# Editing a minibinder against a phasin family protein

The surface covered by this binder is mostly helical, a stretch of methionine, phenylalanine and aliphatic side chains interspersed with polar and charged groups. It belongs to a phasin family protein from Hyphomicrobiales, and the sequence used may represent a single domain. All structures here are modelled, and every effect on binding is a computed estimate that no experiment has tested.

Target sequence: MQEMPQFAEMPESVRNIMKSSIEQAKKAFDSFLEASEKAMVTFDNTPAISGTGLKTVNEKIAEFTKTNANANFRYAMKLADAKQVSEVVEMQNSHVREMMENFTRQMEQMRELMTGVMKDSAKNMPNIPGMPKFEG

Starting binder: MSFLSMTPKEFAEFATYLPIYALAIFLDPLEQIIRYGNGEDAEEAREYYEAAKREYDRQIARL

Predicted starting complex, target first:
Amino acid sequence: MQEMPQFAEMPESVRNIMKSSIEQAKKAFDSFLEASEKAMVTFDNTPAISGTGLKTVNEKIAEFTKTNANANFRYAMKLADAKQVSEVVEMQNSHVREMMENFTRQMEQMRELMTGVMKDSAKNMPNIPGMPKFEG
Amino acid sequence: MSFLSMTPKEFAEFATYLPIYALAIFLDPLEQIIRYGNGEDAEEAREYYEAAKREYDRQIARL
């Protein structure tokens, strides 16, 4: 009985269709992000926006979105090329580790960013003696 | 693996300050850890997922 070669014997034409579909999805995603970033740059250059923390938060959101999507596209491409079940298992384990690292890093960076935005807002408020401001 | 930056309870409170797009960003990697991770990692990730998902759903309901 030969159970293991079945997975490794996926027709190359099927692999090529899978890769082409992934590449097409990535190109569409990249085009969407590029358009969104160009719109964001135009919006960020208005006087009402350029003095706030909103621009920085939006930039980080775009960065995290791009990082996560690119990791997913890389994982999908590796799966399309896999010839053995052991390769698939290792690729999945590695991808999960990357997702855990991404989540942890992105959570920490967002916390630092939001903390900084709150501190800058408190510094810009009128100085009123005795009034609590973001002290908790 | 431990998510050392915040506990799930701290993350739930933090999530209430996030815009909906930031919540959506966090849901994706958590879903993949839950689906494909080992049981310990998946169970821990589920706690963060439920906190983010609850807040995401709350914000959607306000639209």
């Amino acid at each position: 009985m030969q159970e293991m070669p079945q997975f490794a014997e996926m027709p190359e034409s099927v692999r090529n269709i899978m890769k082409s579909s992934i590449e097409q999805a990535k190109k569409a995603f990249d085009s969407f992000l590029e358009a969104s970033e160009k719109a964001m740059v135009t919006f960020d250059n208005t006087p009402a926006i350029s003095g706030t923390g909103l621009k920085t938060v939006n930039e980080k959101i775009a960065e995290f979105t791009k990082t996560n999507a690119n990791a997913n596209f890389r994982y999908a491409m590796k799966l399309a090329d896999a010839k053995q079940v052991s390769e698939v298992v290792e690729m999945q384990n590695s991808h999960v580790r990357e997702m855990m690292e991404n989540f942890t890093r992105q959570m920490e960076q967002m916390r630092e960013l939001m903390t900084g935005v709150m501190k800058d807002s408190a510094k810009n408020m009128p100085n009123i003696p005795g009034m609590p401001k973001f002290e908790g | 693996m431990s998510f050392l930056s915040m506990t799930p309870k701290e993350f739930a409170e933090f999530a209430t300050y996030l815009p909906i797009y930031a919540l959506a960003i966090f849901l994706d990697p958590l879903e993949q850890i839950i689906r494909y991770g080992n049981g310990e990692d998946a169970e821990e990730a589920r706690e963060y997922y439920e906190a983010a998902k609850r807040e995401y759903d709350r914000q959607i309901a306000r639209l």

The binder has 63 residues and three helices. Each round applies one or more edits to the template, meaning the best design so far, and compares the variant with it.

## Round 1: L18M

Binder Leu18, in the loop after the first helix, rests against target Met110. L18M likely leaves complex formation about unaffected, and the template stays. The methionine meets target Met107 instead, so one hydrophobic contact seems to substitute for another.

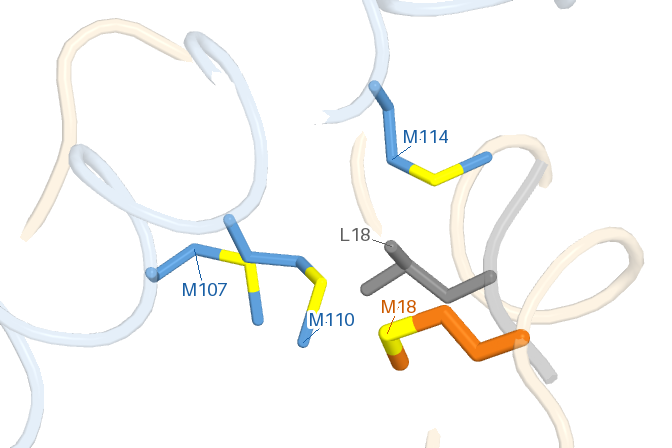
L18M near target Met107, Met110 and Met114, with the old side chain in gray, the new one in orange and target residues in blue. Dashes in these pictures mark polar contacts in a single prediction; some don't hold up in repeat predictions, and the text doesn't count them.

## Round 2: Y17W

Tyr17, in the binder's first helix, lies against target Met118. Applied to this binder, Y17W is predicted to be detrimental to binding and is not kept. The variant has no reliable placement on the target. The larger indole may fit poorly where the tyrosine sits, although no contacts are available to confirm this.

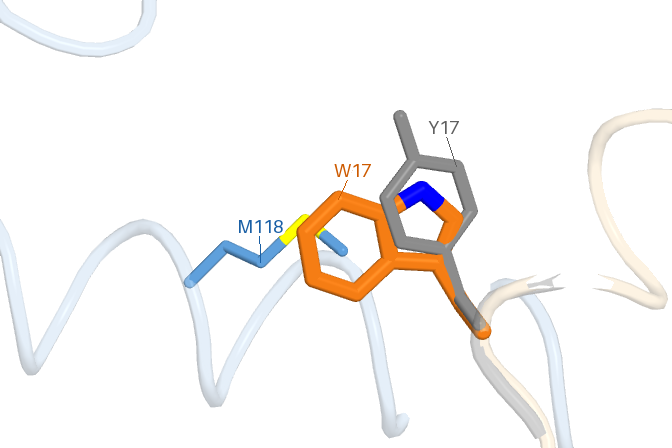
Y17W beside target Met118, with the variant laid onto the earlier design's pose.

## Round 3: L30Y

Leu30, in the binder's second helix, touches target Phe103. The L30Y variant's predicted grip on the target is looser than before, so leucine stays. No convincing complex emerges, perhaps because a long, rigid ring with a hydroxyl suits this spot less well than a compact hydrocarbon.

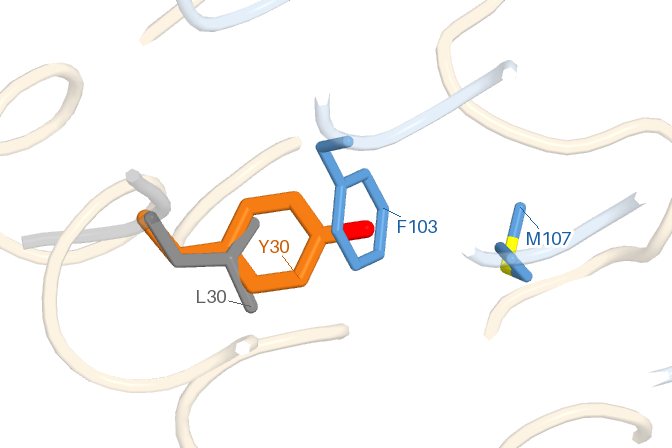
L30Y near target Phe103 and Met107, superimposed on the earlier pose.

## Round 4: S5R+F11K+F26Y

In the binder, loop residue Ser5 hydrogen-bonds to target Glu108. Phe11 in the first helix and Phe26 in the second both contact target Phe103 and Met107, and Phe26 also reaches Gln106. Against the target, S5R+F11K+F26Y makes for a worse predicted binder and is set aside. Its position on the target is uncertain. Bringing a charge and a hydroxyl to a hydrophobic patch could be costly, but no single edit can be blamed.

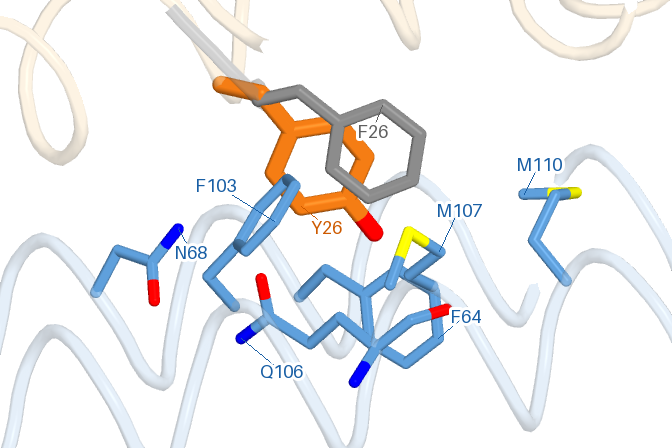
F26Y laid onto the earlier pose among target Phe64, Asn68, Phe103, Gln106, Met107 and Met110.

## Round 5: F14N

Phe14, in the binder's first helix, covers target Met110, Arg111 and Met114. F14N likely disfavors complex formation and is dropped. The model settles on no dependable arrangement. A small polar amide is probably a poor partner for methionines and the hydrocarbon stem of an arginine.

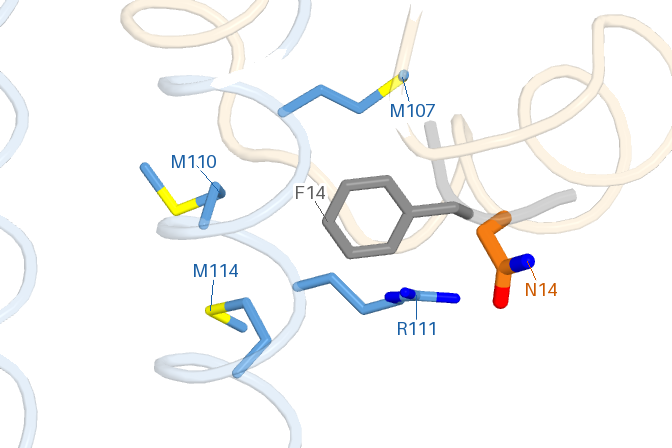
F14N near target Met107, Met110, Arg111 and Met114, overlaid on the earlier pose.

## Round 6: I33W

Ile33, in the binder's second helix, nestles against target Val96, Met99 and Met100. In this binder, I33W is predicted to be detrimental to binding, and the template is unchanged. The variant cannot be placed with confidence. Tryptophan is also hydrophobic, so its bulk or shape is the likelier problem.

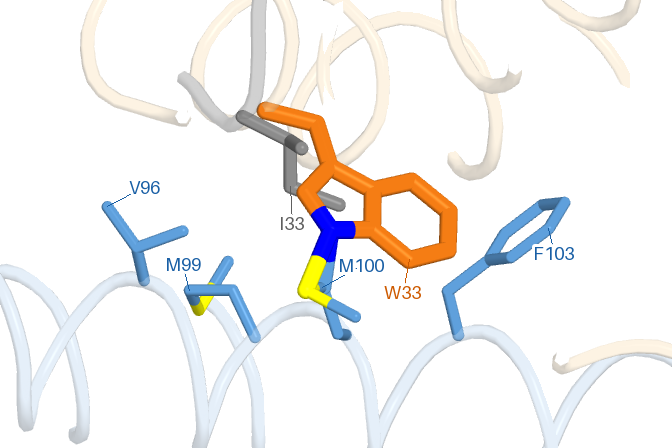
I33W with target Val96, Met99, Met100 and Phe103.

## Round 7: L30F

This edit puts a ring without a hydroxyl in place of binder Leu30, the neighbor of target Phe103. The L30F variant's modelled grip is looser than the template's, and it is discarded. Again the binding geometry is unresolved. Since phenylalanine and tyrosine both do poorly, the ring itself appears to be unwelcome.

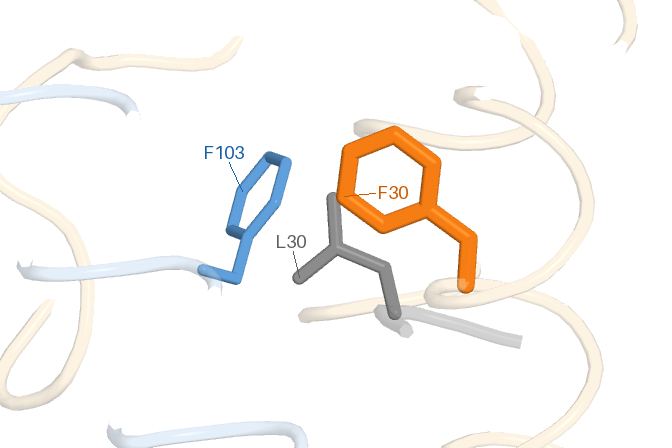
L30F beside target Phe103.

## Round 8: P29Q

Pro29, within the binder's second helix, contacts target Met99 and Phe103. Against the target, P29Q makes for a far better predicted binder and becomes the template.

Gln29 hydrogen-bonds to target Asn68 and Gln106 while lying against Asn68 and Phe103. The bond from binder Asp28 to target Asn72 is lost. Glutamine's amide can both donate and accept hydrogen bonds, which plausibly lets it bridge polar groups beside the hydrophobic patch. Replacing proline also restores a backbone NH and may steady the helix.

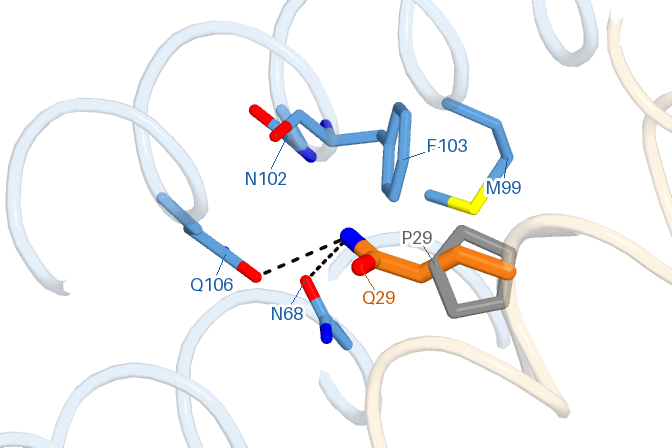
P29Q among target Asn68, Met99, Asn102, Phe103 and Gln106.

## Round 9: Y17F+Y36E+G37D

Binder Tyr17 now touches target Met118, Ile128 and Pro129. At the end of the binder's second helix, Tyr36 meets target Gln92, and the following loop residue, Gly37, grazes target Val96. Y17F+Y36E+G37D likely disfavors complex formation strongly and is rejected. No trustworthy complex is obtained. Adjacent negative charges near Val96 or the loss of a flexible glycine could be responsible, but neither can be separated from the missing hydroxyl at position 17.

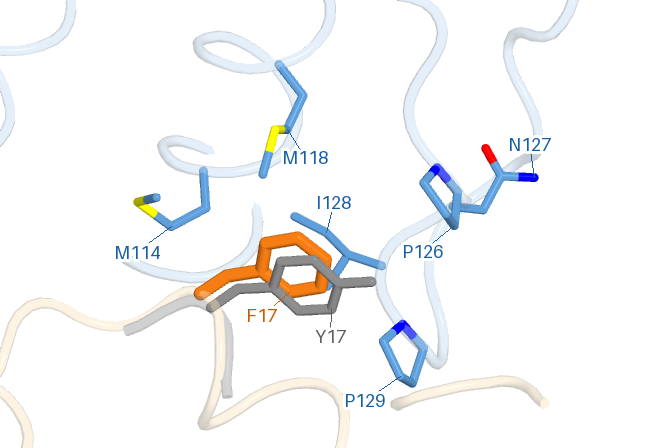
Y17F laid onto the earlier pose near target Met114, Met118, Ile128 and Pro129.

## Round 10: M6A

Met6, in the binder's opening loop, lies along target Arg111. Applied to the template, M6A is predicted to be detrimental to binding and is not retained. Alanine only brushes Arg111. Elsewhere, binder Phe14 gains contact with target Met114, and binder Glu13 loses target Pro129. A methyl group is probably too short to cover the arginine's stem.

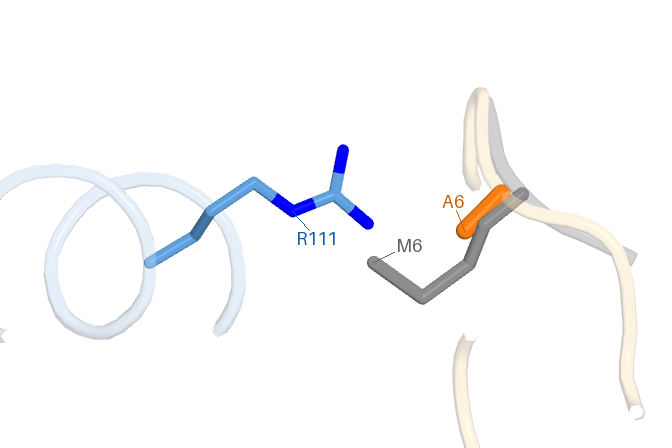
M6A beside target Arg111.

## Round 11: M6D+I33A+Y36A

Binder Met6 contacts target Arg111, Ile33 contacts target Met99 and Met100, and Tyr36 contacts target Gln92. The M6D+I33A+Y36A variant's predicted grip is much looser than before, so the template stands. The variant lacks a credible docking position. Together the edits remove nonpolar surface from both ends of the interface, which any attraction between aspartate and Arg111 apparently cannot offset.

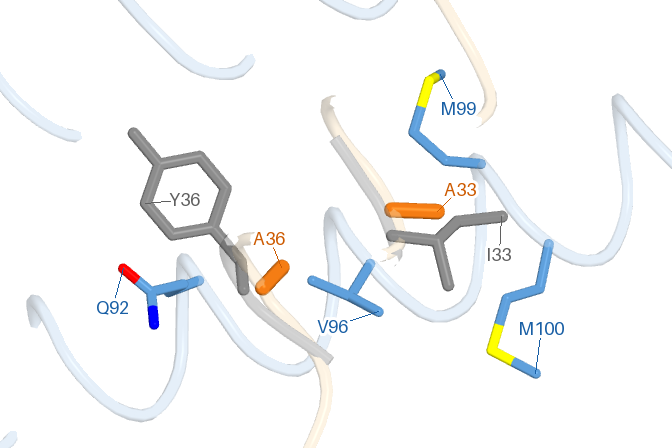
I33A and Y36A overlaid on the earlier pose with target Gln92, Val96, Met99 and Met100.

## Round 12: L4H

Leu4, in the binder's opening loop, touches target Phe103, Thr104 and Met107. Against the target, L4H makes for an essentially unchanged binder in the prediction, and it is not adopted.

His4 merely skims target Glu108. Binder Phe3 loses its backbone hydrogen bond to target Thr104, and binder Phe14 loses target Met107 while gaining Met114. Binder Tyr48 picks up target Phe103. These shifts may compensate for one another, suggesting that the leucine is dispensable.

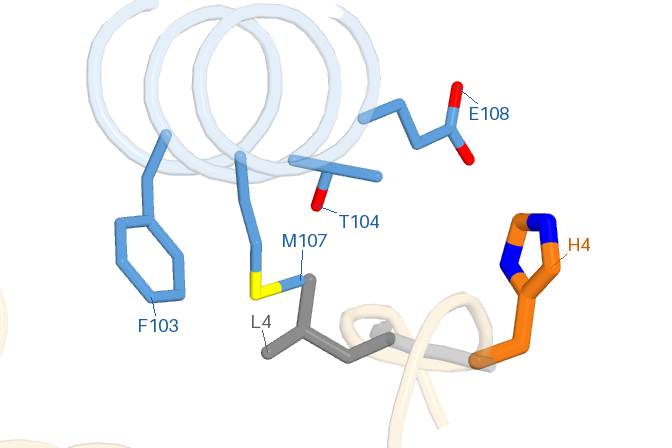
L4H near target Phe103, Thr104, Met107 and Glu108.

## Round 13: F26L

Binder Phe26 spans target Phe103, Gln106, Met107 and Met110. F26L likely disfavors complex formation by a wide margin, and phenylalanine stays.

Leu26 retains only Phe103. Binder Pro19 and Ile25 gain target Ile61 and Thr65, respectively, but binder Glu13, Phe14 and Tyr17 lose target Pro129, Arg111 and Ile128. Leucine seems too small to fill the ring's place, and the binder appears to shift as a result.

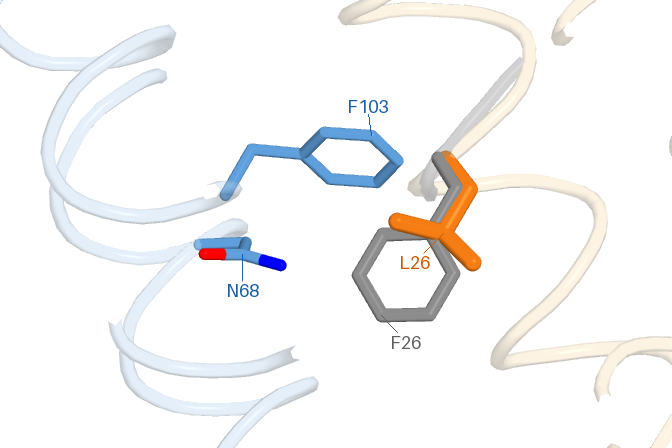
F26L with target Asn68 and Phe103, the old binder laid onto the new pose.

## Round 14: L30Q

Here an amide replaces binder Leu30 next to target Phe103. Applied to this template, L30Q is predicted to be highly detrimental to binding and is left behind. The modelled placement is unreliable. Glutamine is close to leucine in size, so the probable cost is a polar group in nonpolar surroundings.

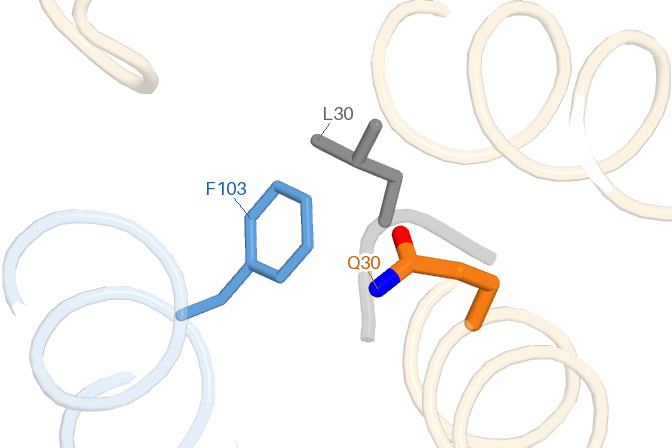
L30Q beside target Phe103.

## Round 15: Q29L+Q32H+I33V

All three positions lie in the binder's second helix. Gln29 bonds to target Asn68 and Gln106, Gln32 bonds to target His95 and touches Met99, and Ile33 meets target Met99 and Met100. The Q29L+Q32H+I33V variant's expected grip is far looser than before, and it is not carried forward. No well-defined complex results. Leucine cannot make the side-chain hydrogen bonds of Gln29, though the other edits may contribute as much.

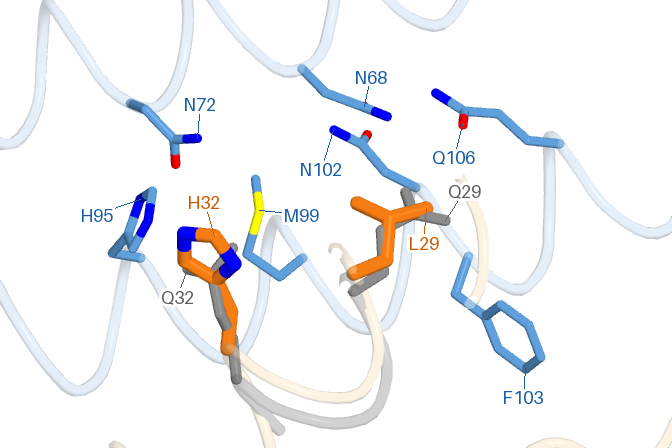
Q29L and Q32H near target Asn68, Asn72, His95, Met99, Phe103 and Gln106.

## Round 16: N38K

Asn38, in the loop after the binder's second helix, has no lasting contact with the target. N38K makes for a predicted binder of about the same quality, so the template remains. Lys38 just reaches target Asn93, and binder Ala22 gains contact with target Ile61. The position is probably too peripheral for this added charge to matter.

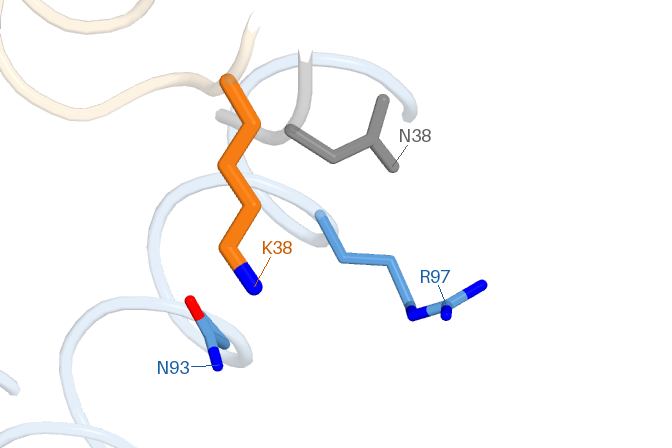
N38K near target Asn93 and Arg97.

## Round 17: Y36L

Binder Tyr36 leans on target Gln92 at the edge of the interface. Y36L likely favors complex formation and joins Gln29 in the template. Leu36 keeps the contact and adds a backbone hydrogen bond to Gln92, while binder Glu13 and Tyr17 lose target Pro129 and Ile128. A more compact hydrophobic side chain may let the end of the helix approach closely enough to form that bond.

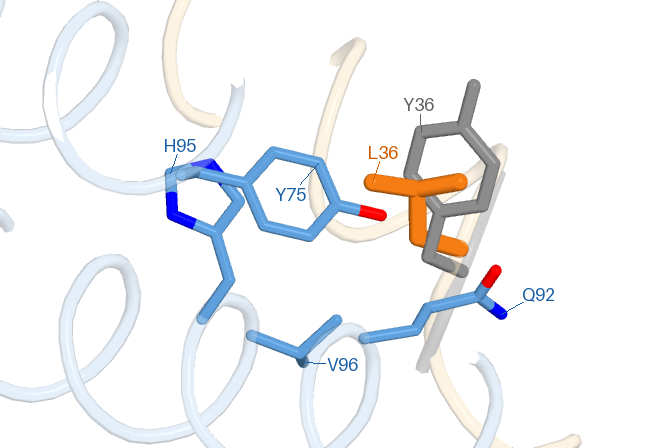
Y36L among target Tyr75, Gln92, His95 and Val96.

## Round 18: M1S+F14L+A22I

Binder Met1 makes no persistent target contact, Phe14 touches target Met107, Arg111 and Met114, and Ala22 in the second helix touches target Ile61. Applied to this binder, M1S+F14L+A22I is predicted to be beneficial for binding, and all three edits enter the template.

Ser1 stays clear of the target, Leu14 keeps Arg111 and Met114, and Ile22 reaches target Ile61, Phe64 and Met110. Binder Met6, Phe26 and Tyr48 gain target Met107, Phe64 and Phe103, respectively. Binder Leu4 loses target Phe103 and Met107, and binder Phe3 loses its backbone bond to target Thr104.

Isoleucine may fill space that alanine leaves open, while leucine preserves the hydrophobic character that asparagine lacks at position 14. No variant isolates these edits, so the gain belongs to the set.

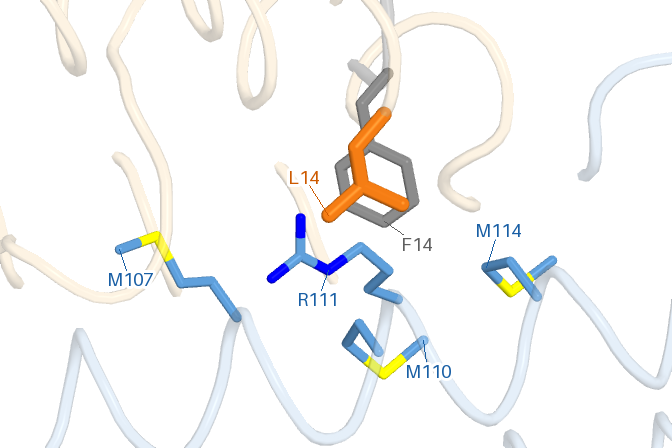
F14L with target Met107, Met110, Arg111 and Met114.

## Round 19: L30I

This edit exchanges binder Leu30, still against target Phe103, for its isomer. The L30I variant's predicted grip is scarcely tighter or looser than before, and leucine is retained. Ile30 keeps the contact, while binder Gln29 trades target Phe103 for Met99. Alongside the tyrosine, phenylalanine and glutamine results, this suggests a site that needs a medium-sized aliphatic group but tolerates different branching.

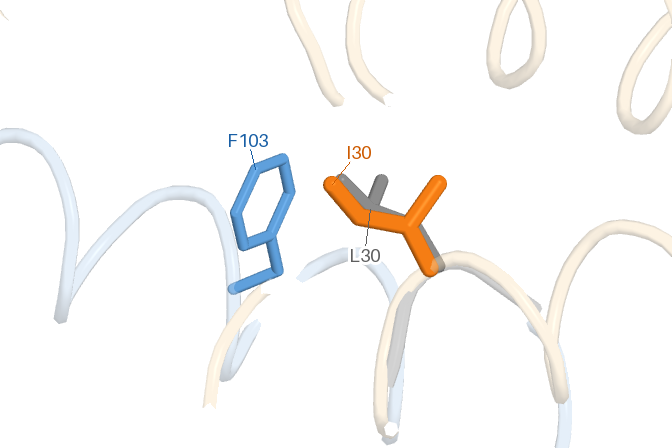
L30I beside target Phe103.

## What the target asks of a binder

The best design is the template from round 18, carrying M1S+F14L+A22I+P29Q+Y36L. It is predicted to bind far better than the starting design, and its interface is modelled with confidence.

Final binder: SSFLSMTPKEFAELATYLPIYILAIFLDQLEQIIRLGNGEDAEEAREYYEAAKREYDRQIARL

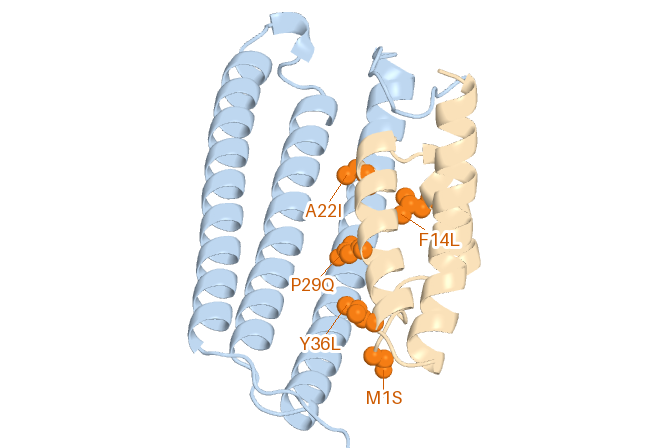
The whole final complex, with the target in pale blue, the binder in pale orange and the side chains that differ from the start as orange spheres.

The predictions favor close hydrophobic coverage of target Phe103, Met107 and Met110. Binder Phe26 spans this patch and reaches target Phe64, and it fares much better than leucine. Position 30 suits leucine or isoleucine. Binder Phe3, Phe11 and Tyr48 also surround target Phe103, although none is tested alone. Beside this core, the largest predicted gain comes from glutamine at position 29, whose amide bonds to target Asn68 and Gln106.

On one flank, the models favor isoleucine over tryptophan at binder position 33, against target Met99 and Met100, and leucine over tyrosine at 36, against target Gln92. On the other, they favor a long side chain at 6 and a hydrophobic one at 14 around target Arg111, which also forms a salt bridge with binder Glu10. Tyrosine outperforms tryptophan at 17, near target Met118. Binder Ile22 extends coverage across target Ile61, Phe64 and Met110, though its support comes only from a combined edit.

Binder positions 4, 18 and 38 tolerate the substitutions tried. The predictions argue against aromatic rings at 30, tryptophan at 17 or 33, polar amides at 14 or 30, and shortening the side chains at 6 or 26.